# A nanobody against a helical face of a DUF7079 family protein

The binder covers a helical surface of a DUF7079 family protein from Pseudomonadota, where exposed tryptophans and phenylalanines lie alongside several arginines. The structures, and the effect of each substitution, are computed predictions rather than measurements.

Target sequence: MKSRDQQAPEPLTAERLEVWTVLSELFLDTELSDGDLRRIAANLRESPYAPAEIGRILRSEVMPAFGANLASVAGEWTPWSEDEVRAIMTRSLHGNRIARWFAAFFAWRMIREDWRRIEAMLE

Starting nanobody: QVQLVESGGGLVQAGGSLRLSCAASGFTSRIYIMAWYRQAPGKEREWVAAISSIDNATRYADSVKGRFTISRDNAKNTVYLQMNSLKPEDTAVYYCNVFTMDEDYYYDDYWGQGTQVTVSA

Computed backbone of the complex, before any changes:
């Protein structure tokens, strides 16, 4: 019997993990400055994904994964490591759909303005 | 065209109960979560309770667990908040909130105008 670790989601590539890690910064318990948003946009532009696809990755993958953390006060304002992001995303992509919708519900209004500004910089 | 109509607010003594209702209409995107928020004077709006429109799973803020119950009428796109054992700190404007998602995973939310709940000592 194969373990769940051996059935990681198809998009688990170095490029995808890097995009997930950059997008996870939107979920830190701190306000992002204009300089932070420009840095995030620059990092996203280095990926092989088109801006529209980055937006889809945020909405369909990252928000459902990281939104659960916003339902409780996250005491940590330090960026997640790539290993932490990998673990969080792997669990979420195999996780319960309803829980993911609650996570997206909690996350969306918290990050939507920062994302709108970043998205404008990608175009 | 989208309408959220709250009702059921009012003045009540501490220890009393109220039932809020919110009727949702005019939505073209699928409704995923219906929720209640509240805002006391001088404070930020805070989440109170949420219910999934798909399977009626519920979530509650810690401050209201055991006292408030969210529910919905499956046929009417109407969400309810039964508020029991009310305390003066529950005094706020209560807002209905509807969370939608389209086919491209664009999220949006919609808010009612609010209904005042006042709990006297």
């Amino acid at each position: 019997m194969k373990s769940r670790d051996q059935q990681a989601p198809e998009p688990l590539t170095a490029e995808r993990l890097e995009v997930w890690t950059v997008l996870s910064e939107l979920f830190l318990d701190t306000e992002l400055s204009d300089g932070d948003l420009r840095r995030i946009a620059a990092n996203l532009r280095e990926s092989p994904y088109a801006p529209a696809e980055i937006g889809r990755i945020l909405r369909s993958e990252v928000m459902p994964a990281f939104g659960a953390n916003l339902a409780s006060v996250a005491g940590e304002w330090t960026p997640w490591s790539e290993d932490e992001v990998r673990a969080i995303m792997t669990r979420s992509l195999h996780g319960n759909r309803i829980a993911r919708w609650f996570a997206a519900f909690f996350a969306w209004r918290m990050i939507r303005e920062d994302w709108r500004r970043i998205e404008a910089m990608l175009e | 065209q989208v309408q959220l109509v709250e009702s059921g607010g009012g003045l009540v003594q501490a220890g009393g109960s109220l039932r809020l209702s919110c009727a949702a209409s005019g939505f073209t995107s699928r409704i995923y979560i219906m929720a209640w928020y509240r805002q006391a004077p001088g404070k930020e709006r805070e989440w109170v309770a949420a219910i999934s429109s798909i399977d009626n799973a519920t979530r509650y803020a810690d401050s209201v667990k055991g006292r408030f119950t969210i529910s919905r009428d499956n046929a009417k796109n109407t969400v309810y908040l039964q508020m029991n054992s009310l305390k003066p700190e529950d005094t706020a404007v209560y807002y209905c909130n509807v969370f939608t998602m389209d086919e491209d995973y664009y999220y949006d939310d919609y808010w009612g105008q609010g209904t005042q709940v006042t709990v006297s000592a």

Numbering runs sequentially along each chain and follows no antibody scheme. At the start, the binder's CDR1 and CDR2 loops cover target Ile98, Trp101, Phe102 and Phe105, while CDR3 reaches target Arg59, Trp108 and Arg109. Each design is made from, and compared with, the parent, meaning the best design so far.

## p.Asp55Thr, p.Ala57Leu and p.Asp109Trp

This variant is predicted to bind the target far worse. In the parent, binder Asp55 and Ala57 sit by target Ile98, and binder Asp109 forms salt bridges with target Arg109 and Arg112. Losing that charge pairing is a plausible cause, but the substitutions come together and the model cannot place the variant reliably.

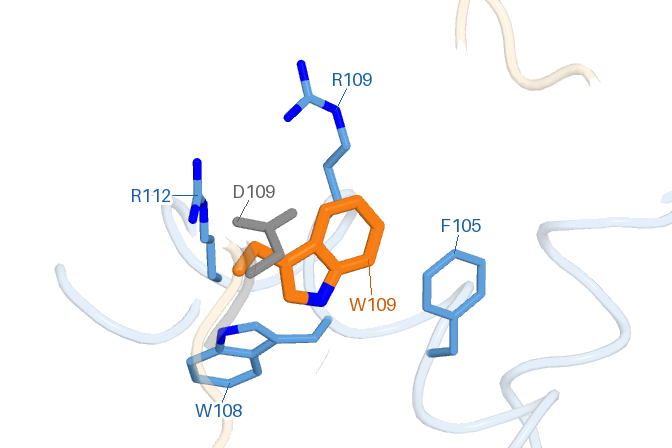
The p.Asp109Trp site, with the old side chain gray, the new one orange, and target Trp108, Arg109 and Arg112 blue. Only one of the repeated predictions is pictured each time, with dashes for its possible hydrogen bonds; a bond that most other predictions lack is treated as absent in the text.

## p.Tyr107Asp

With p.Tyr107Asp, the binder's modelled hold on the target is far weaker. Tyr107 in CDR3 hydrogen-bonds to the backbone of target Arg59 and rests against target Met63, Ala104 and Trp108. The new pose is uncertain, but a short, charged aspartate probably suits this largely nonpolar site poorly.

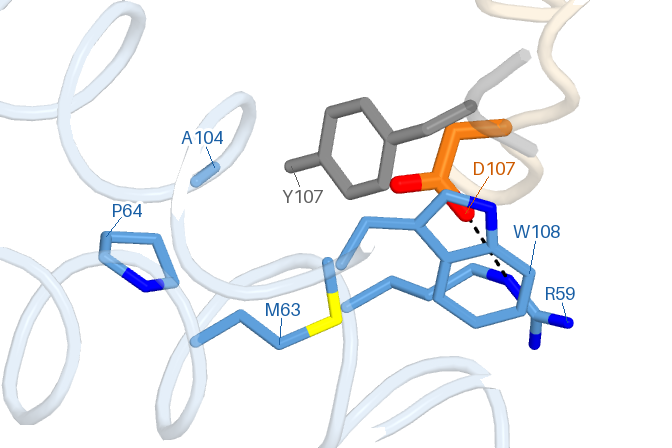
The p.Tyr107Asp site among target Arg59, Met63, Ala104 and Trp108.

## p.Tyr32Ser, p.Asp104Gly and p.Tyr107Trp

Adding these substitutions should make predicted binding weaker. In the parent, binder Tyr32 touches target Trp101, while binder Asp104 and Tyr107 hydrogen-bond to target Arg59. Tryptophan stays aromatic but lacks tyrosine's hydroxyl, and glycine may loosen CDR3. With no dependable pose, the cause stays open.

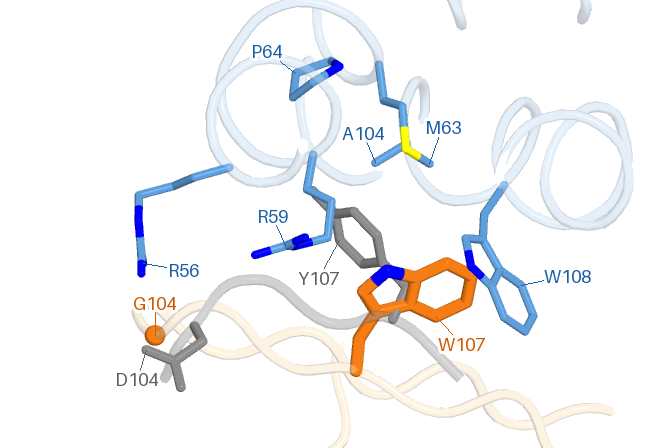
Substitutions p.Tyr107Trp and p.Asp104Gly, laid onto the parent's pose, near target Arg56, Arg59, Met63 and Trp108.

## p.Ile33Ala

In the prediction, p.Ile33Ala performs worse than the parent. Ile33 in CDR1 lies against target Phe102 and Phe105. Alanine presumably covers less of those rings, although its placement is unresolved.

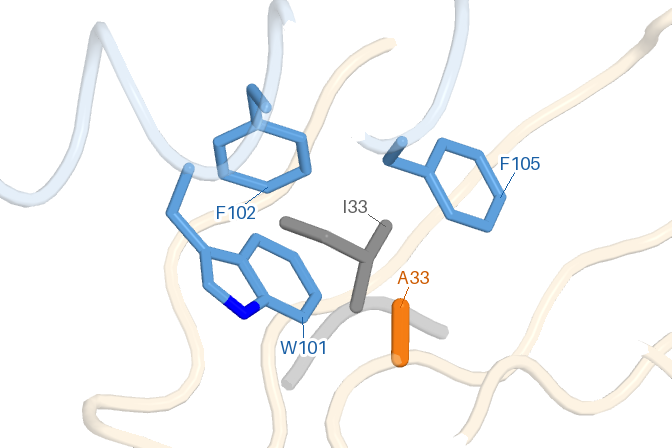
The p.Ile33Ala site beside target Trp101, Phe102 and Phe105.

## p.Tyr32Leu

Per the model, binding moves sharply upward after p.Tyr32Leu. Leucine keeps this CDR1 position's contact with target Trp101, and binder Arg30 now meets that ring too, despite approaching the like charge of target Arg97. The smaller side chain may let the loop settle more closely around the tryptophan. This design becomes the parent.

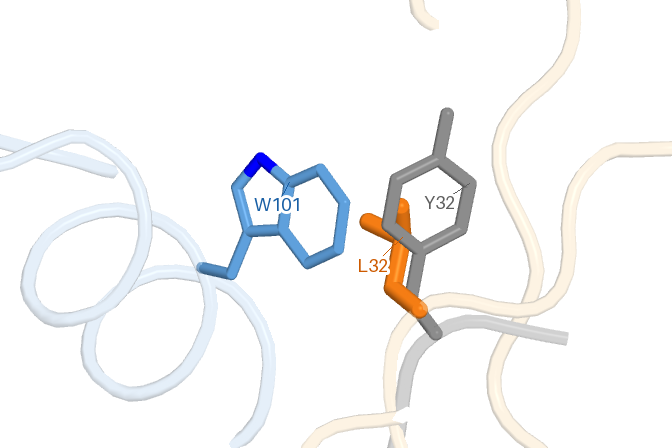
The p.Tyr32Leu site beside target Trp101.

## p.Phe99Ile

One would expect the p.Phe99Ile variant to bind far more weakly than the parent. Phe99 in CDR3 nestles among target Ala104, Phe105 and Trp108. The variant has no trustworthy pose, but since isoleucine is also hydrophobic, the flat ring's shape seems to matter.

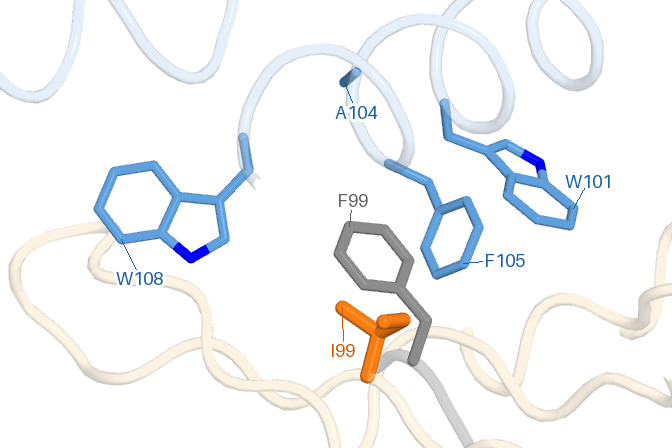
The p.Phe99Ile site among target Ala104, Phe105 and Trp108.

## p.Phe99Tyr

The p.Phe99Tyr variant is predicted to bind far worse. Tyrosine keeps the ring that meets target Phe105 and Trp108, adding only a hydroxyl, yet the model settles on no clear arrangement. The site may lack room or a hydrogen-bond partner for that group.

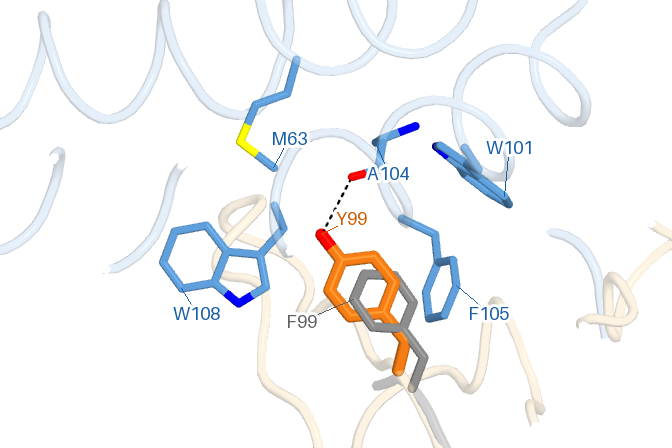
The p.Phe99Tyr site among target Met63, Ala104, Phe105 and Trp108.

## p.Tyr105Gly

With p.Tyr105Gly, the computed hold is about unchanged. This CDR3 position loses its packing against target Arg59 and Ser60 but keeps its backbone hydrogen bond to that arginine, while binder Asp104 loses its own. The ring appears dispensable here. The parent stays.

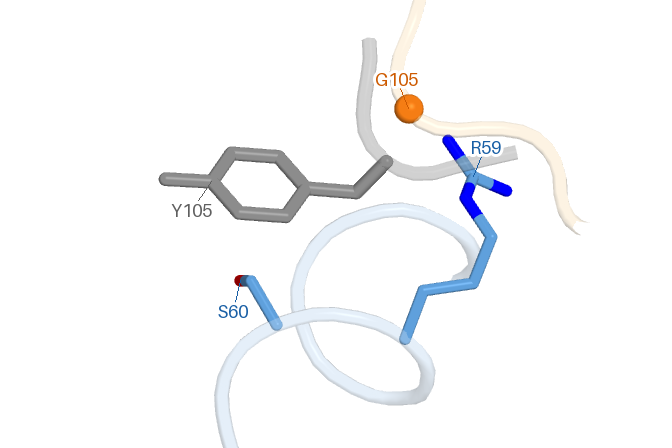
The p.Tyr105Gly site beside target Arg59 and Ser60.

## p.Leu32Thr

Adding p.Leu32Thr should make little difference to predicted binding. Threonine touches target Trp101 as leucine does, which suggests that a modest, branched side chain is enough. The parent keeps leucine.

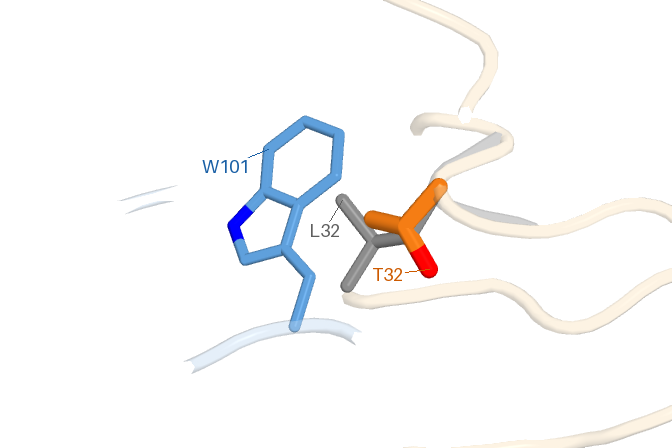
The p.Leu32Thr site beside target Trp101.

## p.Ser52Ala, p.Glu103Asp and p.Tyr106Asn

This variant performs better than the parent in the prediction. In CDR2, Ala52 keeps serine's contact with target Phe102 and adds target Ile98. In CDR3, Asn106 hydrogen-bonds to target Arg59, where tyrosine only leaned on it, and position 103 has no consistent contact before or after. Binder Ile33 also reaches target Trp101. Either the nonpolar contacts or the hydrogen bond could explain the gain, and all three substitutions carry forward.

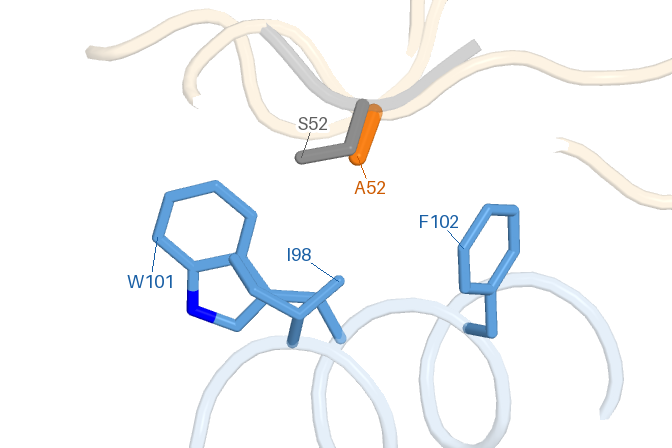
The p.Ser52Ala site near target Ile98, Trp101 and Phe102.

## p.Leu32Asn, p.Phe99Thr and p.Tyr105Trp

Modelled binding moves steeply downward after these substitutions. Binder Asn32 lets go of target Trp101. Binder Thr99 keeps target Phe105 and hydrogen-bonds to target Arg109, but loses target Ala104 and Trp108. Binder Trp105 spreads onto target Pro64, Trp101 and Ala104, apparently without compensating. The result fits the earlier sensitivity of binder Phe99, though this design does not isolate it.

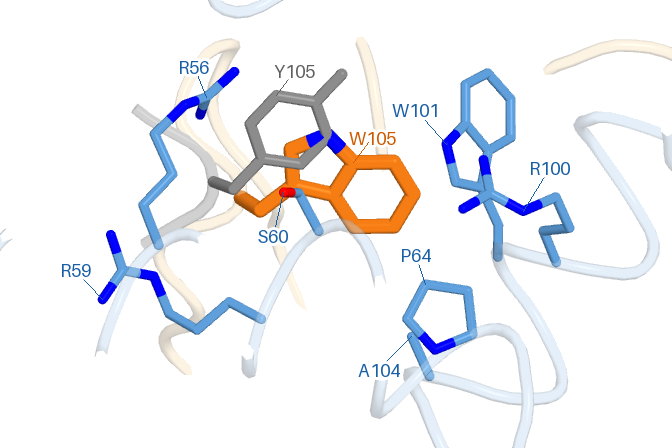
The p.Tyr105Trp site near target Arg59, Ser60, Pro64, Trp101 and Ala104.

## p.Asn106Arg

One would expect the p.Asn106Arg variant to bind about as tightly as the parent. The hydrogen bond to target Arg59 gives way to contact between like charges, while binder Asp104 gains a salt bridge to the same target residue. These effects may cancel, and the parent keeps asparagine.

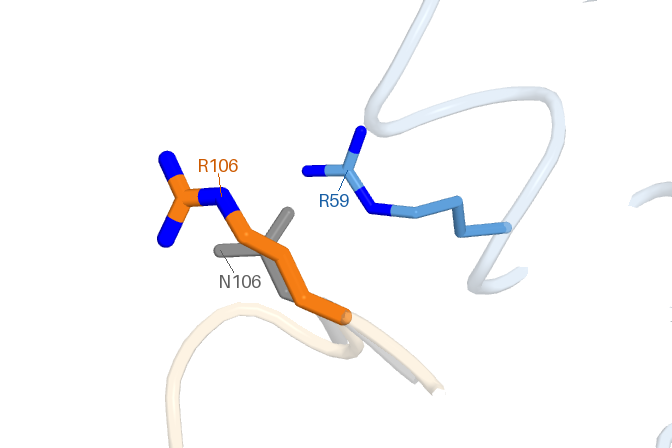
The p.Asn106Arg site beside target Arg59.

## p.Tyr105Gln

The p.Tyr105Gln variant is predicted to bind worse. Glutamine keeps the backbone hydrogen bond to target Arg59 but loses the ring's contacts with target Arg59 and Ser60, and binder Asp104 loses its backbone bond. Glycine shows the same losses without penalty in an earlier parent, so the contacts do not explain the difference.

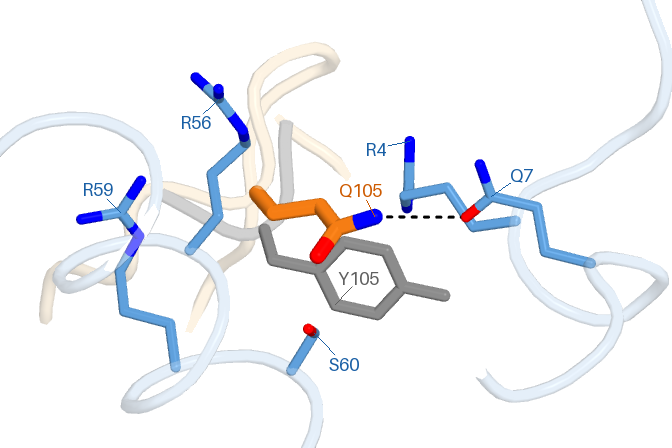
The p.Tyr105Gln site near target Arg56, Arg59 and Ser60.

## p.Ile33Glu, p.Ala35Trp and p.Asn97Trp

In this variant, the predicted hold is far weaker. In the parent, binder Ile33 covers target Trp101, Phe102 and Phe105; binder Ala35 meets the last of these rings, and binder Asn97 only grazes it. A charge against aromatic rings, or crowding from two tryptophans together, could be responsible. No reliable pose emerges to distinguish these explanations.

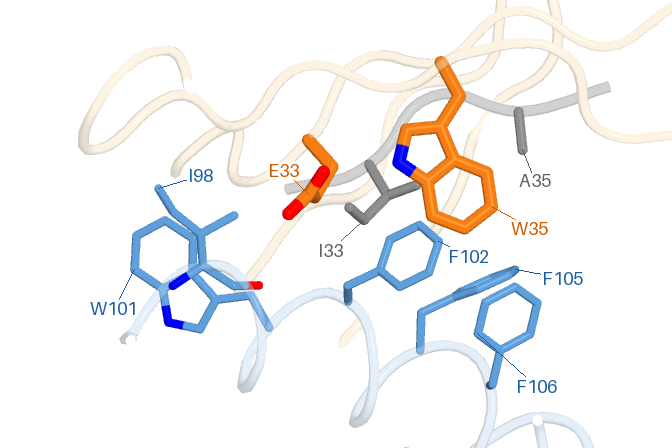
Substitutions p.Ile33Glu and p.Ala35Trp near target Trp101, Phe102, Phe105 and Phe106.

## p.Leu32Ser

Adding p.Leu32Ser is expected to weaken binding. Serine still touches target Trp101, but binder Asn106 loses its hydrogen bond to target Arg59, and binder Asp109 its contact with target Trp108. Since threonine is tolerated, serine may offer too little nonpolar surface to seat the binder as well.

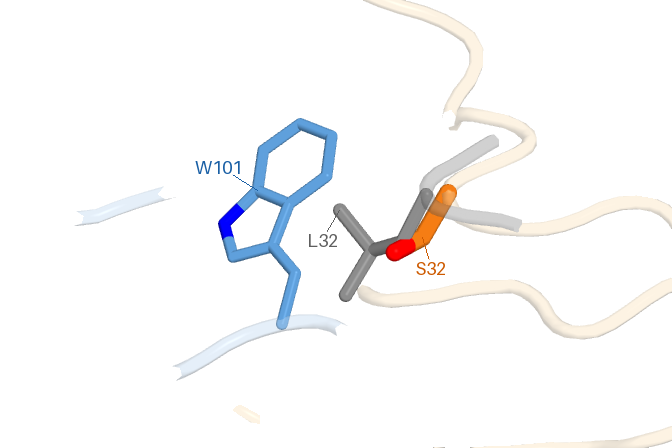
The p.Leu32Ser site beside target Trp101.

## p.Ile51Tyr, p.Ala57Val and p.Arg59Ile

This CDR2 variant performs worse than the parent in the model. Binder Val57 meets target Ile98 and Phe102 more fully than alanine, and binder Ile59 keeps target Phe102 while adding target Phe106. Binder position 51 loses its marginal contact with target Phe102. Hydrophobic contact grows, so the contacts leave the decline unexplained.

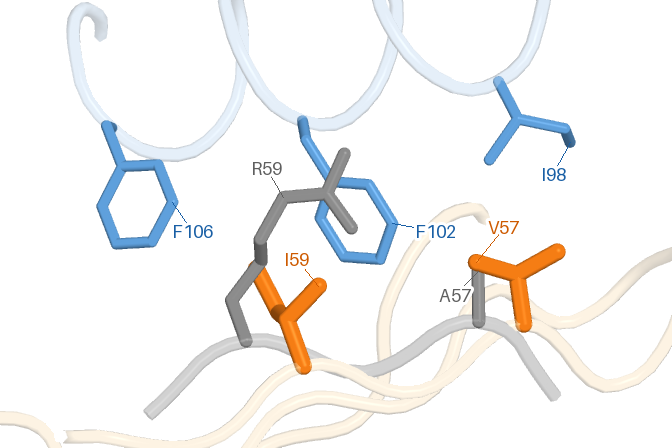
Binder substitutions p.Ala57Val and p.Arg59Ile near target Ile98, Phe102 and Phe106.

## p.Phe99Tyr in the current parent

Per the model, binding moves far downward after p.Phe99Tyr. The parent's Phe99 still sits among target Ala104, Phe105 and Trp108, and the variant again cannot be placed with confidence. The same result in two parents strengthens the inference that this site does not accommodate the hydroxyl.

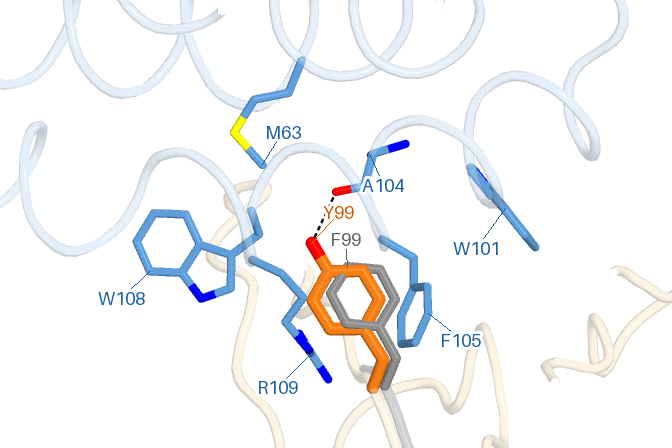
The p.Phe99Tyr site among target Ala104, Phe105, Trp108 and Arg109.

## p.Ala35Trp

One would expect the p.Ala35Trp variant to bind more tightly than the parent. Alanine at this CDR1 position reaches only target Phe105, whereas tryptophan spans target Phe102, Phe105 and Phe106. Binder Ile33 and Trp47 give up target Phe105, and binder Ala52 gives up target Phe102, so the large ring seems to take over their work. The earlier decline with p.Ala35Trp therefore probably reflects its companion substitutions or the combination. This design is kept.

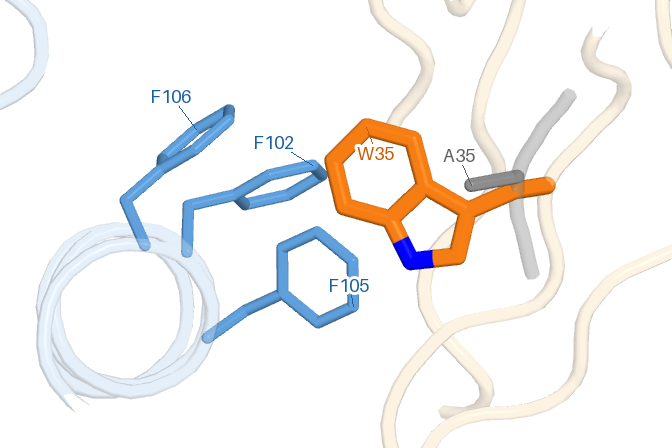
The p.Ala35Trp site against target Phe102, Phe105 and Phe106.

## The final design

The best design carries p.Tyr32Leu, p.Ala35Trp, p.Ser52Ala, p.Glu103Asp and p.Tyr106Asn. It is predicted to bind far better than the start, and its interface is modelled with confidence.

Final sequence: QVQLVESGGGLVQAGGSLRLSCAASGFTSRILIMWWYRQAPGKEREWVAAIASIDNATRYADSVKGRFTISRDNAKNTVYLQMNSLKPEDTAVYYCNVFTMDDDYNYDDYWGQGTQVTVSA

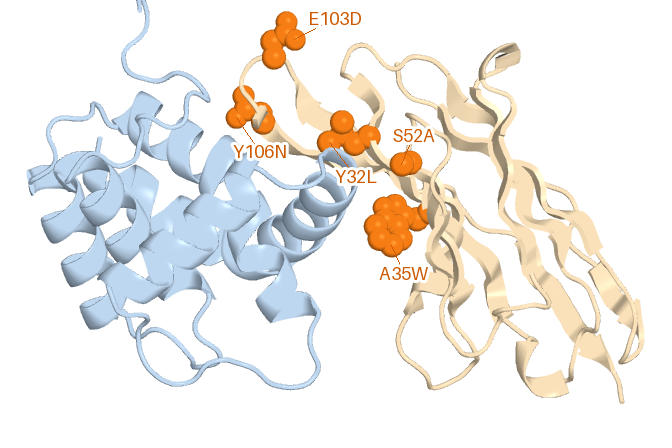
The final complex, with the target pale blue, the binder pale orange and the side chains that differ from the start as orange spheres.

## What this target wants from a binder

On the aromatic patch, the predictions favor well-fitted nonpolar side chains. Binder Trp35 spans the target's phenylalanines, and binder Phe99 meets target Phe105 and Trp108. Target Trp101 is covered by binder Ile33 and a modest, branched residue, leucine or threonine, at binder position 32.

Around the target's arginines, they favor hydrogen bonds and acidic partners. In the final design, binder Tyr107 combines packing with a bond to the backbone of target Arg59, binder Asp104 pairs with target Arg56 and Arg59, and binder Asp109 pairs with target Arg109. Neither aspartate is tested alone, and binder Ala52, Asp103 and Asn106 are favored only as a group.

The predictions disfavor isoleucine or tyrosine at binder position 99, aspartate at 107, alanine at 33, tyrosine or serine at 32, and glutamine at 105. Extra hydrophobic contact does not always improve predicted binding, and a substitution from an unfavorable combination can still help when made separately.